Editing a minibinder against a Fructilactobacillus phage tail protein

The target is a phage tail protein from Fructilactobacillus, possibly a single domain of it: MPVVEAKQLIQSAKFDWIDNIYQTSNELSLKDKTGQTSAVLTEVESQPARIANNTFKGWTSTIEVQLFYKIFNPNQSFNLLQAEIQLAKLFIQNGWNVQRSEGHVNDPFTNQITKTFYFRKTIGGI

The starting design is a 75-residue minibinder: GPLSPREIARRAEAVRVRREGDHYVVYLVARHRGRDREVPFRQVPAAEARRDPAALRRARDAANRRLEIQRLRLQ

In silico complex, binder last:
């Protein structure tokens, strides 16, 4: 499954600034850990691609990756842009496109800064 | 006293979209003491929504997904 592939990709990169990685479809309960940075992955598109002659030869998948950054102490600094560039480059280098990169927004539930990417991959030869 | 934005978000069970000037705003909505209380979640420029009709749908879907994430955290 593409969402599992995306999760494994992030895990394999071993980013020191991502503490938890969750899939929304597989979680029964998520603990709110505002002292830790979490990535939350959701499959938001899964459909046939390369359609011709009453068949298809490809499949397009899009994974929403939501970063919920930990609440930083006043004396901490963290380069969000550099971290986000690292993540986006990881996906591009592994066959994904950046379909959309949202601006930073405040999560009203936790006051965490959040960032959302939409990564899209089309597979062929199916 | 009045609810803080965080308290509104934590109680929210609905999503509402309003056009406010040149933006659409997606709100999380809680019912409290017989009144709706709203906190903004996302904004989408109206020009962007015209060029890409999916932009507003994505924002609304993200809001509903955020509410579902909150329900999972509260179980």
């Amino acid at each position: 499954m593409p969402v599992v592939e995306a999760k494994q990709l992030i895990q394999s990169a071993k980013f020191d600034w991502i503490d938890n990685i969750y899939q929304t479809s597989n979680e029964l309960s998520l603990k709110d850990k505002t002292g830790q940075t979490s990535a939350v992955l959701t499959e938001v598109e899964s459909q046939p691609a390369r359609i011709a002659n009453n068949t298809f030869k490809g499949w397009t998948s899009t994974i929403e990756v939501q970063l919920f950054y930990k609440i930083f102490n006043p004396n901490q600094s963290f380069n969000l842009l550099q971290a986000e560039i690292q993540l986006a480059k990881l996906f591009i280098q592994n066959g994904w496109n950046v379909q959309r990169s949202e601006g930073h927004v405040n999560d009203p539930f936790t006051n965490q800064i959040t960032k959302t990417f939409y990564f899209r991959k089309t597979i062929g030869g199916i | 006293g009045p609810l803080s934005p965080r308290e509104i978000a934590r109680r929210a069970e609905a999503v509402r979209v309003r056009r406010e000037g040149d933006h659409y705003v997606v709100y999380l909505v809680a019912r409290h003491r017989g009144r709706d209380r709203e906190v903004p979640f996302r904004q989408v420029p109206a020009a962007e929504a015209r060029r890409d009709p999916a932009a507003l749908r994505r924002a609304r879907d993200a809001a509903n997904r955020r509410l579902e994430i909150q329900r999972l955290r509260l179980q």

All structures and outcomes described here are computed predictions, and none has been measured.

Round 1 changes A to Y at binder position 9, which is predicted to impair binding. In the parent, the best design so far, A9 sits in the first helix against the target's loop residues P108 and F109. With tyrosine, the binder can no longer be placed reliably on the target. A methyl group probably fits here where a ring does not. A9 stays.

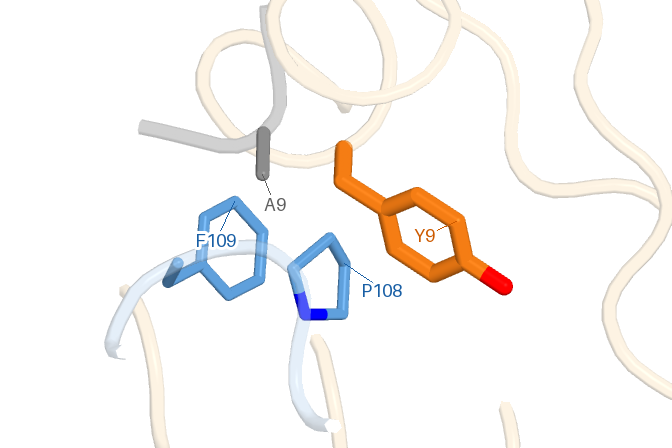
A to Y at position 9 beside target P108 and F109, with the old side chain gray, the new one orange and target residues blue. These views use one predicted model apiece and draw its polar contacts as dashes; a bond that most other predictions lack is treated as absent in the text.

Round 2, R to Q at position 6, is predicted to improve binding. Both residues hydrogen bond from the first helix to the backbone of target F109, so the contacts do not explain the gain. Glutamine shows that the bond can be made by a shorter, neutral side chain. Q6 joins the parent.

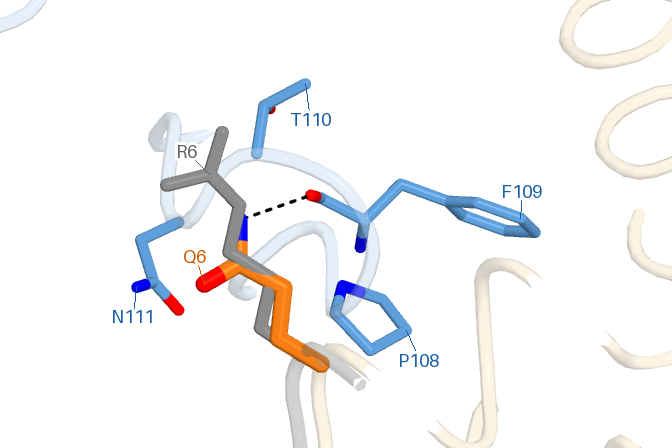
R to Q at position 6, with target residues P108 to N111.

In round 3, L to F at position 28 leaves predicted binding about the same. The binder's L28, on its second strand, rests against target F109, and phenylalanine reaches P108 as well. Either hydrophobic side chain seems adequate, and the parent keeps leucine.

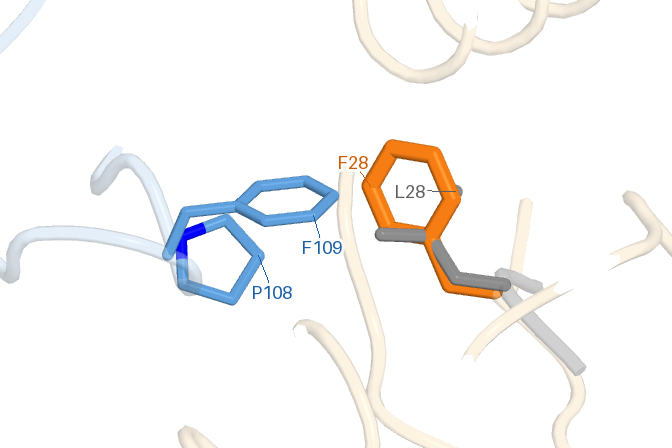
L to F at position 28, near target P108 and F109.

Round 4 combines F to P at position 41 with R to S at position 65, and is predicted to impair binding severely. The binder's F41, on the third strand, covers target P108, while its R65, on the third helix, lies against target T42 and forms a salt bridge with E64. Proline suits strands poorly, and serine lacks arginine's reach and charge. No dependable complex emerges, either edit could be responsible, and both are dropped.

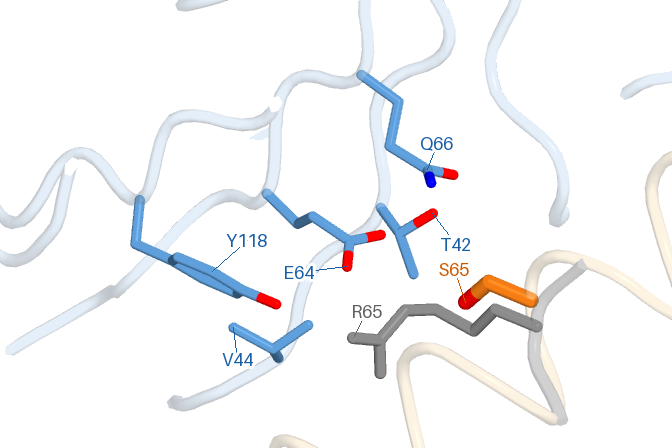
R to S at position 65, with target T42, V44 and E64.

Round 5 makes Q to A at position 6 and R to F at position 42. Together they are predicted to impair binding greatly. Alanine has no side-chain donor for the target's F109 backbone, and phenylalanine removes the charge of binder R42, a third-strand residue touching target V105. The variant's placement is uncertain and the effects cannot be separated. Neither edit is kept.

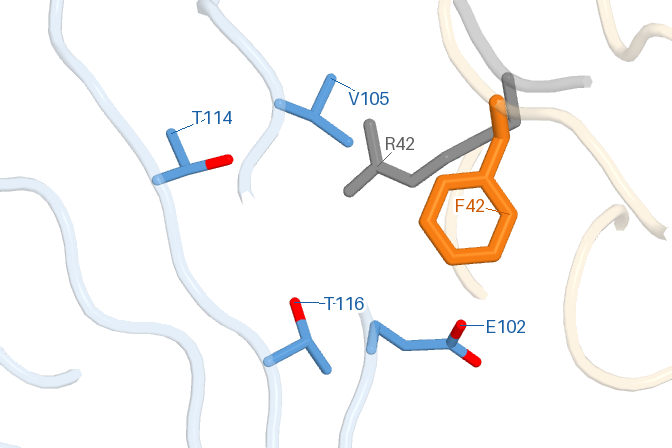
R to F at position 42, near target E102, V105 and T116.

Round 6 pairs Q to W at position 6 with L to I at position 67, and is predicted to impair binding sharply. Tryptophan puts a bulky ring where glutamine bonds to the target's F109 backbone. Binder L67, in the third helix, only grazes F109, but isoleucine's branching is less favorable in a helix. Either could explain why no clear binding arrangement appears, and the parent stands.

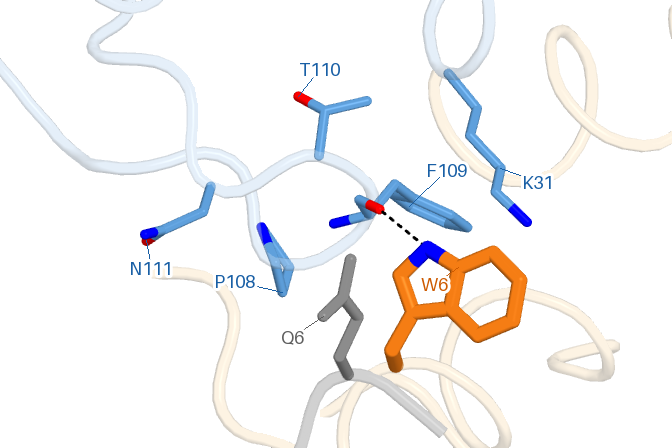
Q to W at position 6, with target K31 and P108 to N111.

In round 7, R to E at position 42 and R to H at position 73 are predicted to impair binding heavily. The first reverses a charge next to target V105. The second shortens a third-helix side chain that, in this parent, just brushes target L30, K31 and D32. With no trustworthy complex to inspect, the loss cannot be assigned to one edit, and both arginines remain.

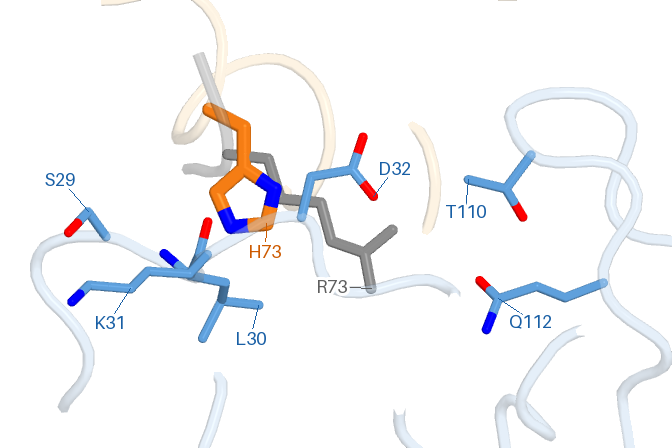
R to H at position 73, laid onto the parent's pose near target L30, K31 and D32.

Round 8 brings F to L at position 41 and R to G at position 66, which are predicted to impair binding severely. Leucine offers target P108 less surface than the ring does. Binder R66, in the third helix, forms a salt bridge with target D107 and leans on F109; glycine can do neither and tends to loosen helices. The variant finds no convincing position, and the pair is discarded with their separate effects unknown.

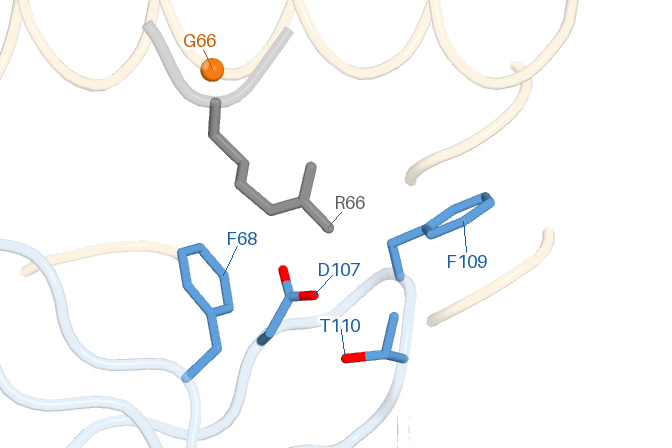
R to G at position 66, with target F68, D107 and F109.

Round 9, L to S at position 67, is predicted to impair binding. The leucine has only marginal contact with target F109, yet serine leaves the binder's placement in doubt. That contact hardly explains the loss, so leucine may instead support the binder's own fold. It is retained.

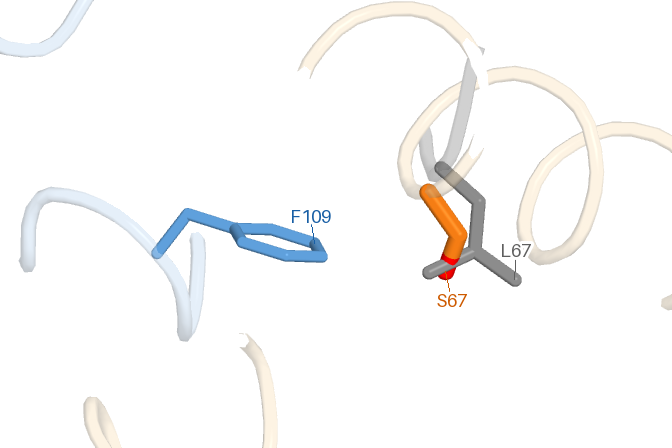
L to S at position 67, beside target F109.

Round 10 changes L to Y at position 72, with little effect on predicted binding. Near the end of the third helix, both side chains merely skim the target's L28. This edge of the interface appears to have room for a ring but no use for it, so the binder keeps L72.

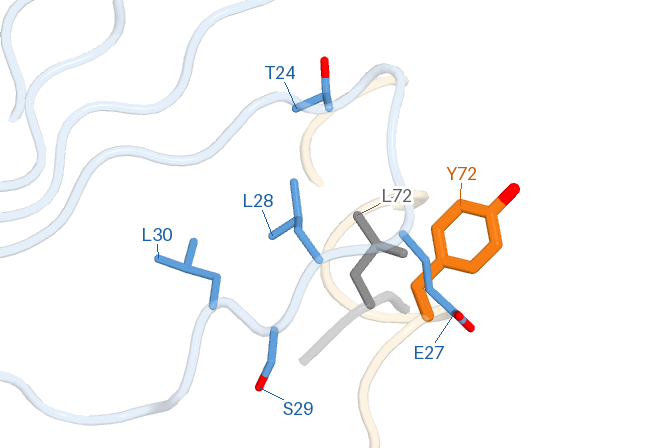
L to Y at position 72, near target T24 and E27 to L30.

Round 11 makes F to E at position 41, which is predicted to impair binding greatly. An aromatic face against target P108 gives way to a carboxylate, and the complex is no longer well defined. Proline rings pair well with aromatic ones and offer nothing to a charge. This edit stands alone, so it shows that the position matters, as the paired proline and leucine edits could not. F41 stays.

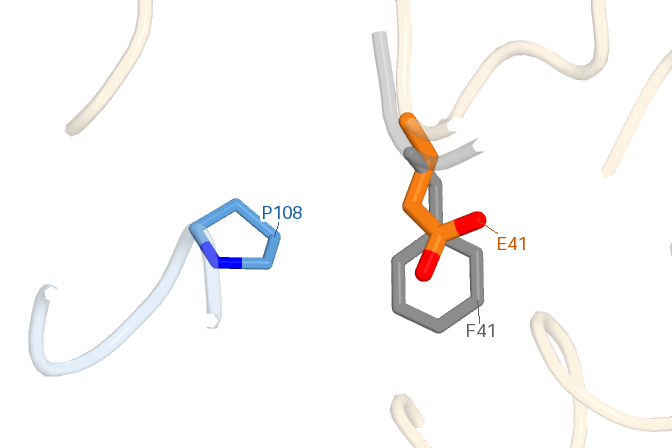
F to E at position 41, next to target P108.

In round 12, R to Y at position 65 is predicted to impair binding sharply. Tyrosine is large enough to provide surface near target T42, but cannot replace the salt bridge to E64, and the binder has no secure placement. Bulk alone seems insufficient, and arginine is kept.

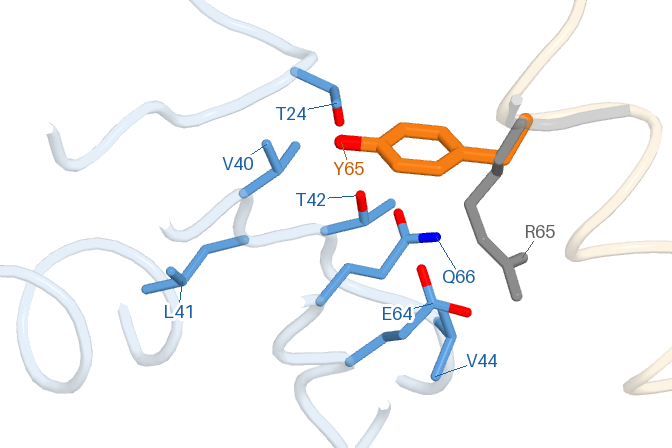
R to Y at position 65, laid onto the parent's pose near target T42, V44 and E64.

Round 13, R to Y at position 58, is predicted to improve binding greatly. The binder's R58, in the third helix, touches target Y118 but sits close to another positive charge, target R100. Tyrosine removes that pairing, keeps the Y118 contact and adds one with target V44. Binder R42 also gains a salt bridge to target E64, a hydrogen bond to Y118 and contact with T116. Relieving the repulsion probably lets the binder settle more closely on the target's strands. Y58 is carried forward.

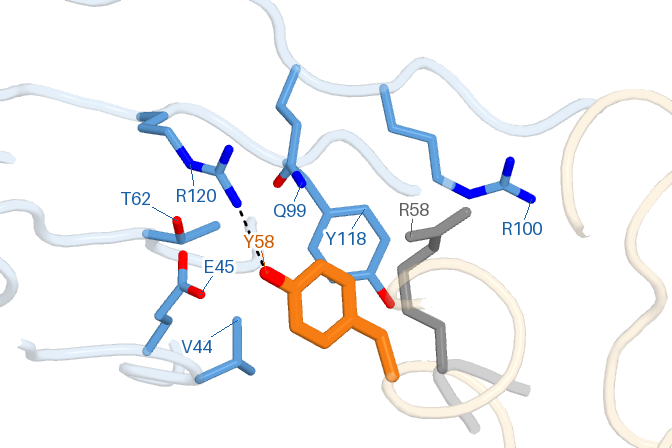
R to Y at position 58, with target V44, R100 and Y118.

Round 14 changes R to H at position 65 and is predicted to impair binding severely. Histidine, shorter and mostly neutral, loses the salt bridge to target E64 and scarcely reaches T42. Like the serine and tyrosine variants, this suggests a need for a long, positive side chain. R65 remains.

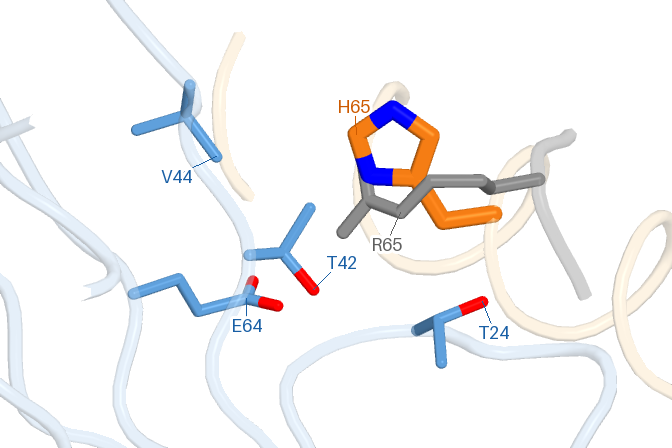
R to H at position 65, with target T24, T42, V44 and E64.

Round 15 combines V to I at position 44 with Q to E at position 70, and is predicted to improve binding. The binder's V44, on the third strand, is at the limit of contact with target R100 and E102, whereas isoleucine rests against R100. Position 70, in the third helix, contacts target F109 with either residue. The added packing is a plausible cause, but the new charge may also contribute, and neither edit is tested alone. Both enter the parent.

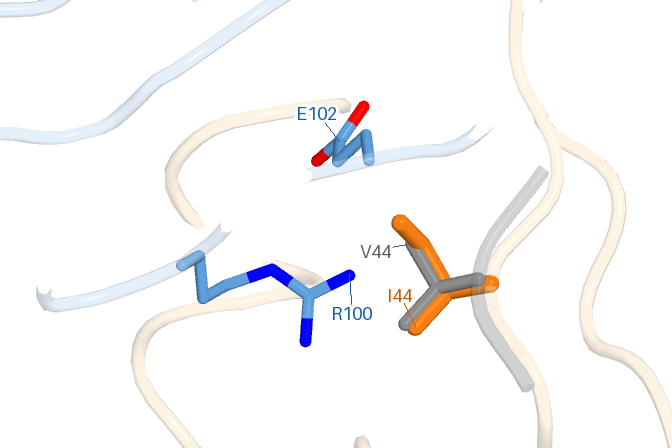
V to I at position 44, near target R100 and E102.

In round 16, I to W at position 44 is predicted to impair binding. Tryptophan still lies against target R100, but elsewhere binder R73 loses a hydrogen bond to the backbone of target L28. The larger ring may shift the binder enough to disturb that contact. I44 stays.

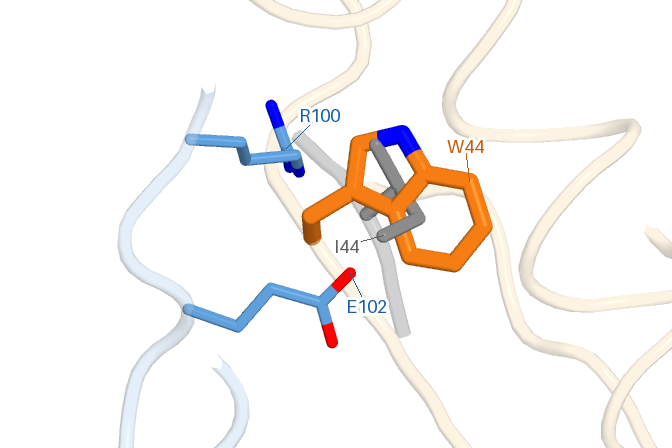
I to W at position 44, near target R100 and E102.

The best design is the one from round 15, carrying Q6, I44, Y58 and E70. It is predicted to bind far better than the start, with a confidently modelled interface: GPLSPQEIARRAEAVRVRREGDHYVVYLVARHRGRDREVPFRQIPAAEARRDPAALRYARDAANRRLEIERLRLQ

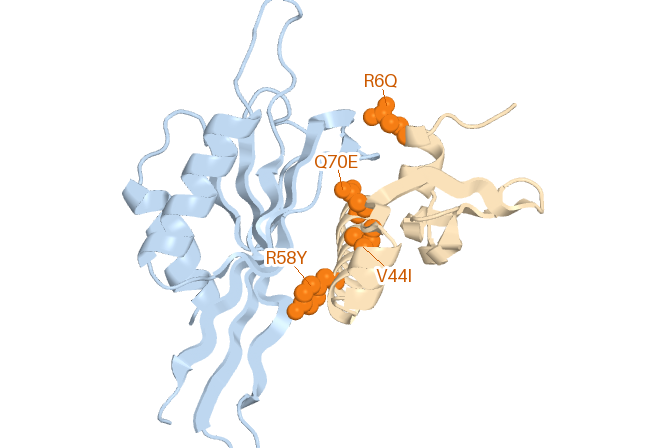
The final complex, with the target pale blue, the binder pale orange and side chains that differ from the start as orange spheres.

The predictions favor a binder that surrounds the target's P108 and F109 with hydrophobic side chains: small A9, aromatic F41 and, at binder position 28, leucine or phenylalanine. Binder Q6 supplies a neutral hydrogen bond donor to this loop's backbone, and R66 pairs with target D107, although its value is not tested alone.

On the target's strands, the predictions favor long, positive side chains facing E64, as binder R65 and R42 do, with R42 also reaching target E102. Near target R100 they favor neutral or acidic partners. Binder I44 and A55 touch it, E48 forms a salt bridge with it, and nearby Y58 lies on target V44, T62 and Y118 while hydrogen bonding to E45 and R120.

The choices they disfavor are a positive charge at binder position 58, large rings at 9 or 44, an acid at 41, serine at 67 and giving up arginine at 65.